Client: The target is a heavy-metal-associated domain-containing protein from Myroides.

Target sequence: MSHDILKVSGNCEMCKSRIEKAAKSIKGVYSANWDVKAKVIHLDFDSKTTSKSNISKAIAKVGHDTELDKASKAAYDNLPSCCLYDR

Starting nanobody, numbered sequentially: QVQLQESGGGLVQPGGSLRLSCAASGSSIIFYYMGWYRQPPGKQREWVATISRSGNTVYADSVKGRFAISRDNAKNTVYLQMNDLKPEDTAVYYCNARRGSATSWGQGTQVTVSS

Consultant: All structures and binding changes here are computed predictions, not experimental observations.

Client: The binder's Y33, in CDR1, rests against the target's I5 and H42 and hydrogen-bonds to its D44 and L43 backbone. Rate Y to F at position 33 as positive, negative or null for affinity.

Consultant: Negative, by prediction, and the mutant has no reliable docked arrangement. Phenylalanine keeps the ring but lacks the hydroxyl, so this design may depend on those hydrogen bonds.

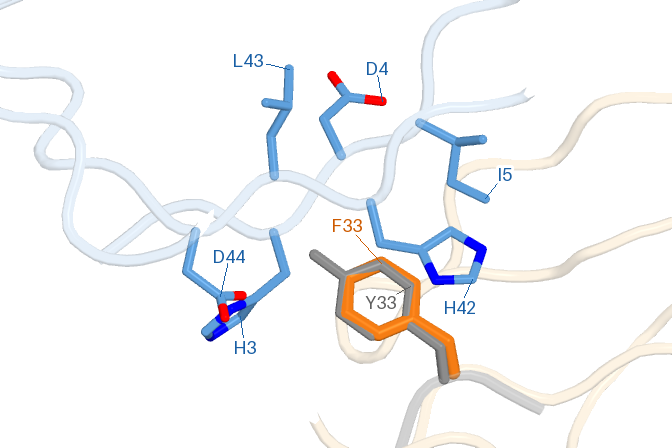
Y to F at position 33 near the target's I5, H42, L43 and D44, with the old side chain gray, the new one orange and target residues blue. Each close-up shows one of several predicted models, with close polar atoms joined by dashes; the description keeps to bonds found in a majority of the models.

Client: In CDR2, S52 and S54 both touch the target's H3 and hydrogen-bond to its backbone, and S52 also meets I5. Would S to M at position 52, with S to T at position 54, be a step backward?

Consultant: Yes, predicted binding worsens greatly, and the mutant cannot be placed with confidence. Methionine's length and lack of a hydroxyl could be responsible, but the swaps come together, so neither can be blamed alone.

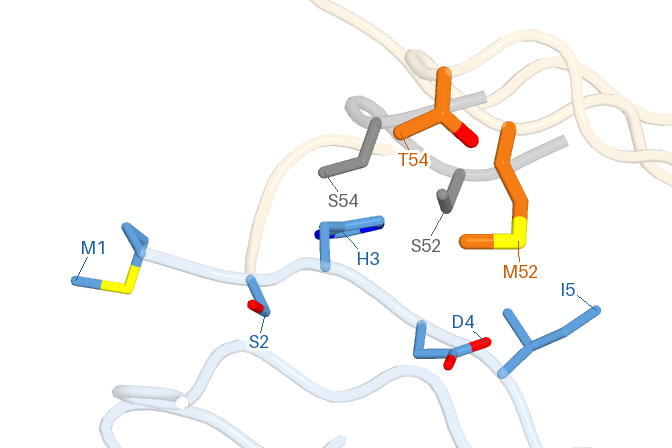
S to M at position 52 and S to T at position 54, near the target's H3, D4 and I5.

Client: Take S52 alone, with its hold on the target's H3 and I5. Does S to N at position 52 weaken or strengthen the grip?

Consultant: It is predicted to weaken it severely, leaving no trustworthy complex. Asparagine can hydrogen-bond too, so polarity seems insufficient. The site may need something as short as serine.

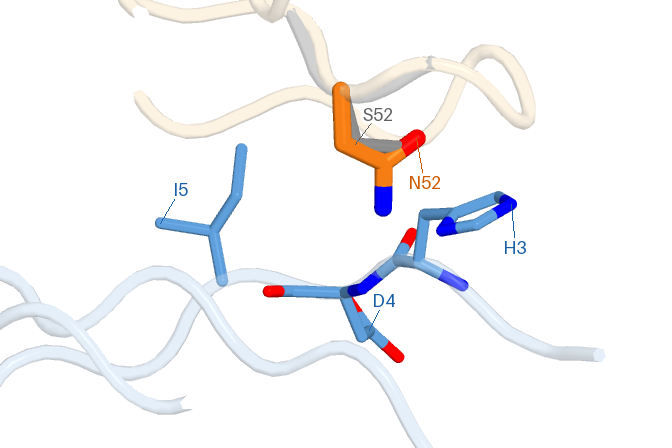
S to N at position 52, overlaid on the earlier design's pose, beside the target's H3, D4 and I5.

Client: Also in CDR2, R53 lies against the target's H3, and V58 against its I5 and K7. How do R to K at position 53 and V to L at position 58 look together?

Consultant: Very promising: modelled binding improves greatly, and this mutant becomes the current lead. K53 keeps H3 and adds a salt bridge to the target's D44. L58 keeps I5 and K7 while reaching L6 and V40. Nearby, the binder's N56 picks up I5 and its S52 stops packing against H3. Both the charge pairing and the fuller hydrophobic cover could help, and their shares cannot be separated.

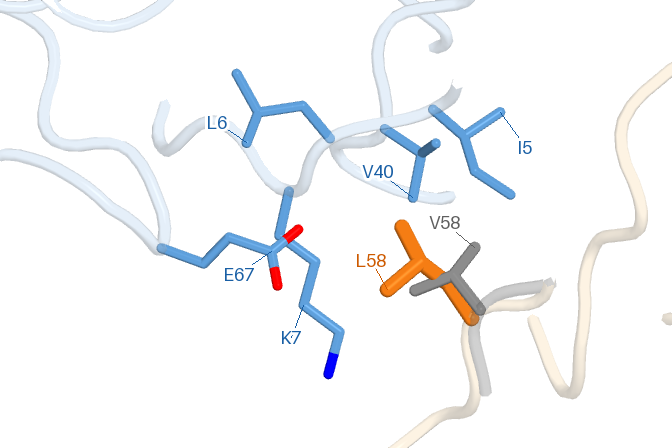
V to L at position 58 among the target's I5, L6, K7 and V40.

Client: L58 now covers the target's I5, L6, K7 and V40. Is L to S at position 58 likely to strengthen binding?

Consultant: No, it is expected to weaken it drastically, and the docking becomes uncertain. A small polar serine presumably leaves this largely greasy patch uncovered.

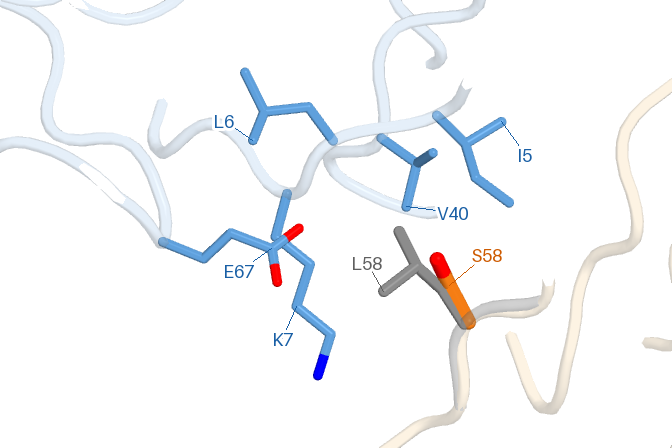
L to S at position 58, overlaid on the earlier design's pose, near the target's I5, L6, K7 and V40.

Client: In the current lead, Y33 still touches the target's I5 and H42 and bonds to L43 and D44. How do you rate Y to F at position 33 here?

Consultant: Negative for predicted affinity. This time the complex is well defined, with F33 against the target's H3, I5, H42 and D44. The hydrogen bonds are gone, and the binder's N56 loses I5. The ring's packing apparently falls short of replacing them in this background.

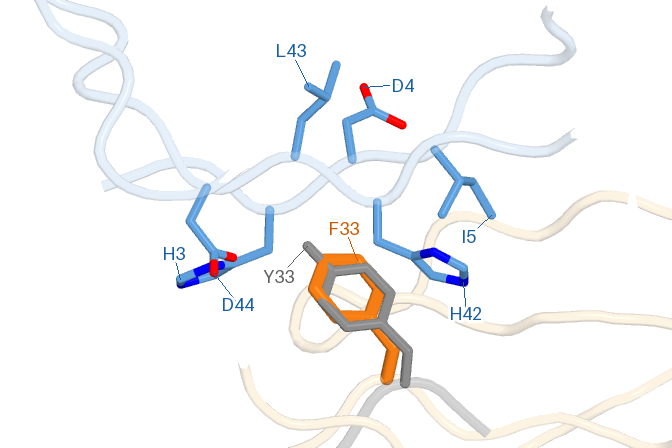
Y to F at position 33 beside the target's H3, I5, H42 and D44.

Client: Y59, in CDR2, uses its backbone to hydrogen-bond with the target's K7. Would Y to V at position 59 be a step backward?

Consultant: No, in the predictions it is more like standing still, so the current lead stays. V59 makes the same bond. A backbone contact needs no particular side chain, which probably explains the tolerance.

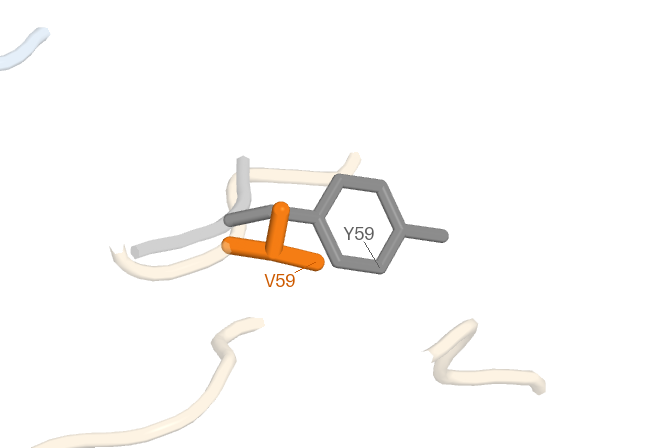
Y to V at position 59, with no target residue close enough to be drawn.

Client: S54 hydrogen-bonds to the backbone of the target's H3. Does S to D at position 54 weaken or strengthen the grip?

Consultant: It strengthens the computed grip, and this mutant is now the current lead. D54 keeps the hydrogen bond and also presses against H3. Aspartate seems compact enough to fit while offering a little more surface. Its negative charge may suit a neighboring histidine, though no salt bridge appears.

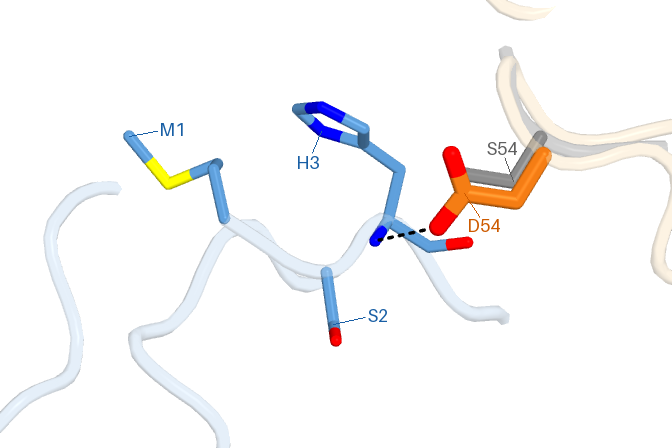
S to D at position 54 near the target's M1, S2 and H3.

Client: N56, in CDR2, hydrogen-bonds to the target's H3 backbone and to D4, which it also leans on. How does N to Y at position 56 look?

Consultant: Unremarkable, with predicted binding about the same, so N56 stays. Y56 gives up the hydrogen bonds and lies against the target's D4 and I5. The ring's packing may roughly repay the lost polar contacts.

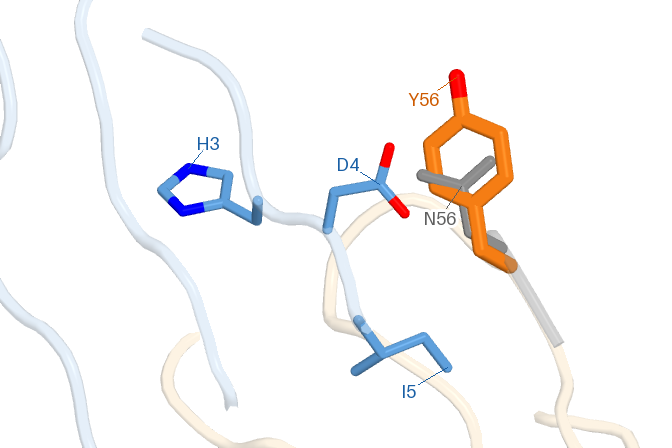
N to Y at position 56 beside the target's H3, D4 and I5.

Client: T50, in CDR2, touches the target's I5, while N56 holds H3 and D4. Is T to M at position 50, with N to S at position 56, likely to strengthen binding?

Consultant: No, it is predicted to weaken it sharply, with no dependable binding arrangement. Methionine might crowd I5, and serine might lose asparagine's contacts without supplying tyrosine's packing. Either swap, or both, could be the cause.

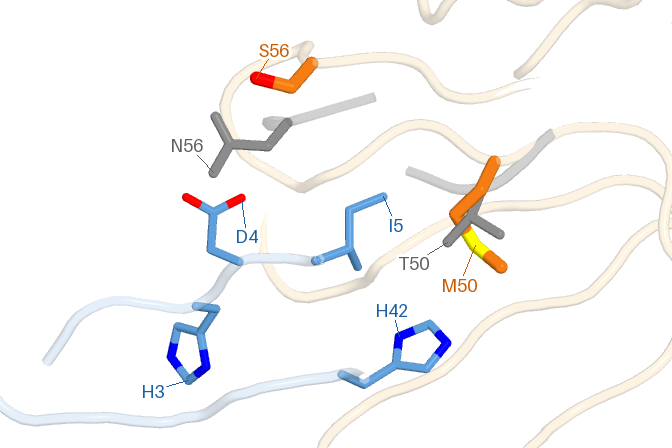
T to M at position 50 and N to S at position 56, near the target's H3, D4, I5 and H42.

Client: R98, in CDR3, lies against the target's D35 and H42 and forms a salt bridge with D35. What is your rating for R to F at position 98?

Consultant: Positive for predicted affinity, making this mutant the current lead. F98 still touches D35 and H42, without the salt bridge. The contacts alone don't explain the gain. Perhaps a rigid ring sits better against histidine than a flexible arginine does, and an exposed salt bridge often contributes little.

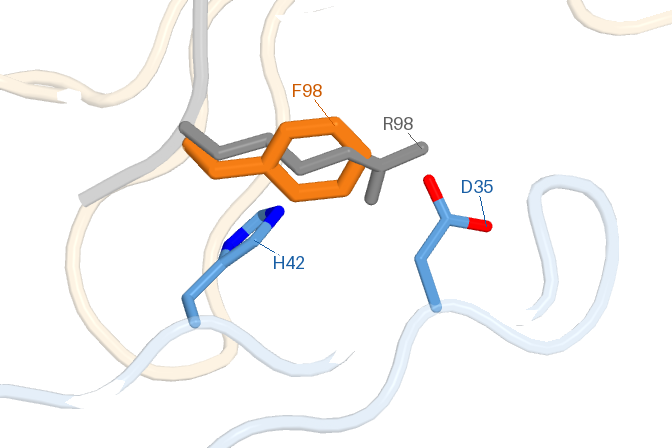
R to F at position 98 beside the target's D35 and H42.

Client: Back to L58, on the target's I5, L6, K7 and V40. Would L to Y at position 58 be a step backward?

Consultant: Yes, a long one in the predictions, and the mutant finds no convincing position on the target. Tyrosine may be too bulky and rigid here. Given the serine result, the patch appears to want a medium-sized aliphatic side chain.

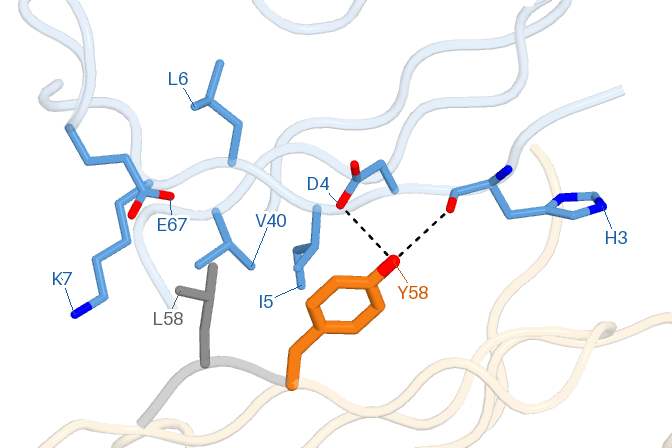
L to Y at position 58 among the target's I5, L6, K7 and V40.

Client: S52 bonds to the target's H3 backbone and touches I5. Does S to W at position 52 weaken or strengthen the grip?

Consultant: It weakens the modelled grip heavily, and the placement is unreliable. Every mutant with a larger residue here fares badly, suggesting little room between this loop and the target's strand.

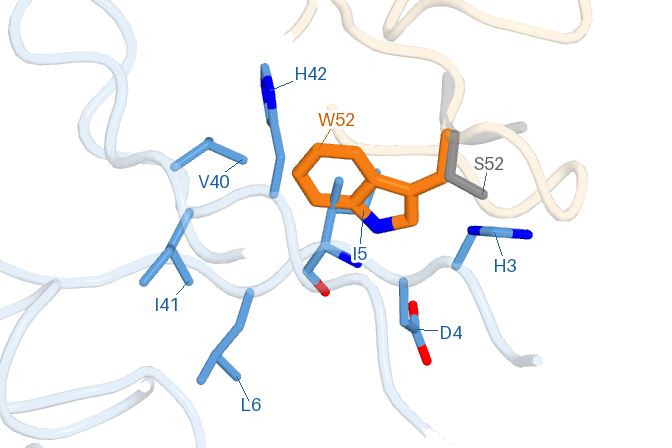
S to W at position 52, overlaid on the earlier design's pose, near the target's H3, D4, I5 and H42.

Client: D54 sits against the target's H3 and hydrogen-bonds to its backbone. How does D to W at position 54 look?

Consultant: Very poor: predicted binding deteriorates steeply, and no clear complex emerges. The large indole probably cannot reproduce the close backbone bond available to serine or aspartate.

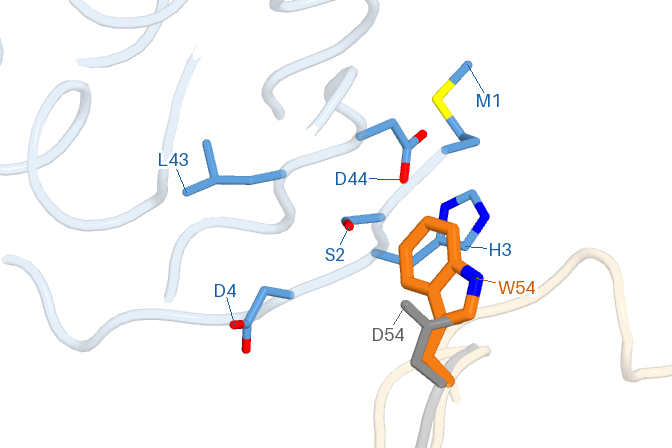
D to W at position 54, overlaid on the earlier design's pose, near the target's M1, S2 and H3.

Client: Starting from that same D54 contact with the target's H3, is D to Y at position 54 likely to strengthen binding?

Consultant: No, it is expected to be far weaker, again without a credible docking. Tyrosine has a hydroxyl, but at the far end of a ring, presumably too distant to serve as a short polar group does.

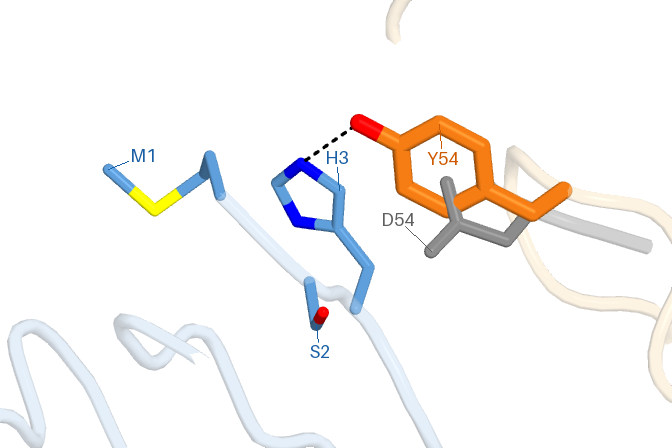
D to Y at position 54 near the target's M1, S2 and H3.

Client: Y33 retains its packing with the target's I5 and H42 and its bonds to L43 and D44. How does Y to L at position 33 rate?

Consultant: Strongly negative, by prediction, with the binder's position left in doubt. Leucine removes both hydroxyl and ring, so it probably loses the flat packing surface along with the hydrogen bonds.

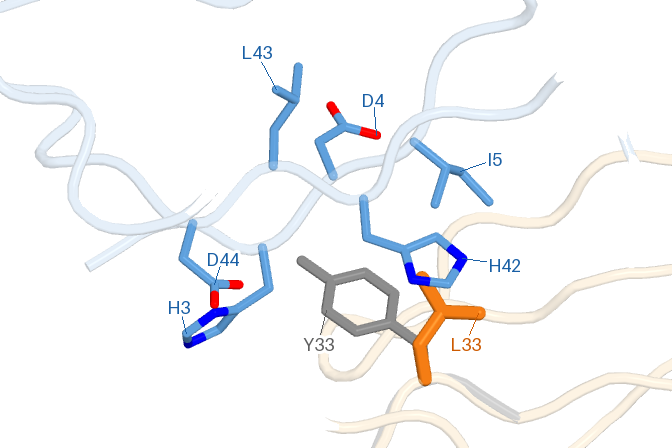
L replacing Y at position 33, overlaid on the earlier design's pose, near the target's I5, H42, L43 and D44.

Client: With Y33 making those same contacts, and D54 and F98 now in place, would Y to F at position 33 be a step backward?

Consultant: No, predicted binding roughly stands still, and the current lead keeps Y33. F33 touches the target's H3, I5, H42 and D44 without hydrogen bonds. Those are the same partners as when this swap did harm, so they don't explain the difference. Possibly the improved interface depends less on the hydroxyl, while the leucine result suggests the ring still matters.

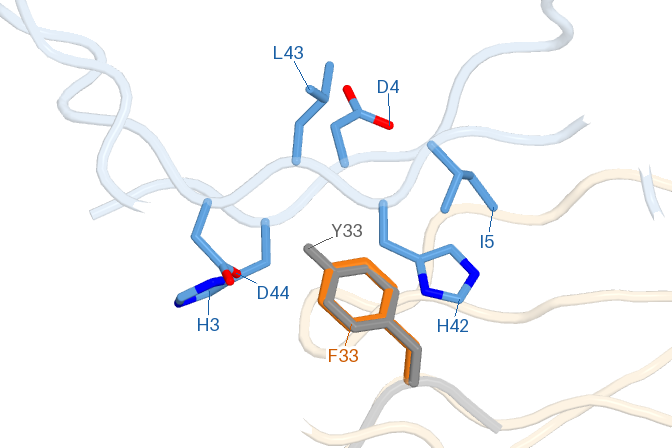
Y to F at position 33 against the target's H3, I5, H42 and D44.

Client: Which design is best overall?

Consultant: The one carrying R to K at position 53, S to D at position 54, V to L at position 58 and R to F at position 98. It is predicted to bind far better than the start, with a confidently modelled interface.

Its sequence is: QVQLQESGGGLVQPGGSLRLSCAASGSSIIFYYMGWYRQPPGKQREWVATISKDGNTLYADSVKGRFAISRDNAKNTVYLQMNDLKPEDTAVYYCNAFRGSATSWGQGTQVTVSS

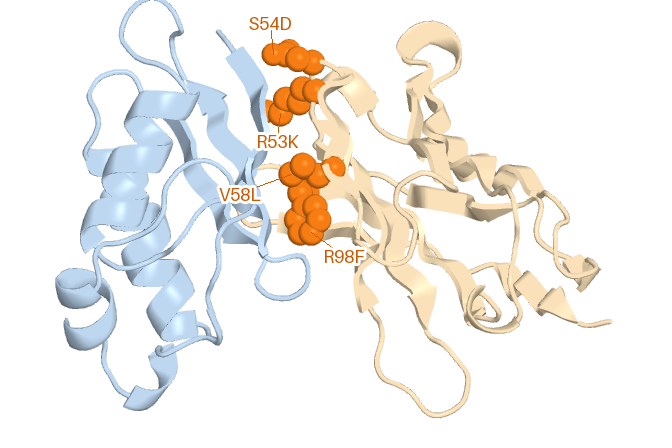
The whole final complex, with the target pale blue, the binder pale orange and side chains that differ from the start as orange spheres.

Client: What does this target want from a binder?

Consultant: The predictions favor a close fit of CDR2 along the target's strand from H3 to K7. That means serine at binder position 52 and a short polar residue at 54, preferably aspartate, both bonding to the H3 backbone. They favor leucine at 58 over the target's I5, L6, K7 and V40, together with lysine at 53 facing its D44, although those swaps are only seen to help as a pair.

Beside the target's H42, aromatic rings are preferred: phenylalanine at binder position 98 and tyrosine at 33, whose hydroxyl matters in some backgrounds. Position 59 accepts valine, and 56 accepts asparagine or tyrosine. The framework's Y37, W47 and D61 also reach the target, at D35, V40 and K7 respectively, but remain untested.

The changes predicted to cost most, and so to avoid, are larger residues at 52, bulky aromatics at 54, serine or tyrosine at 58, leucine at 33, and methionine at 50 combined with serine at 56.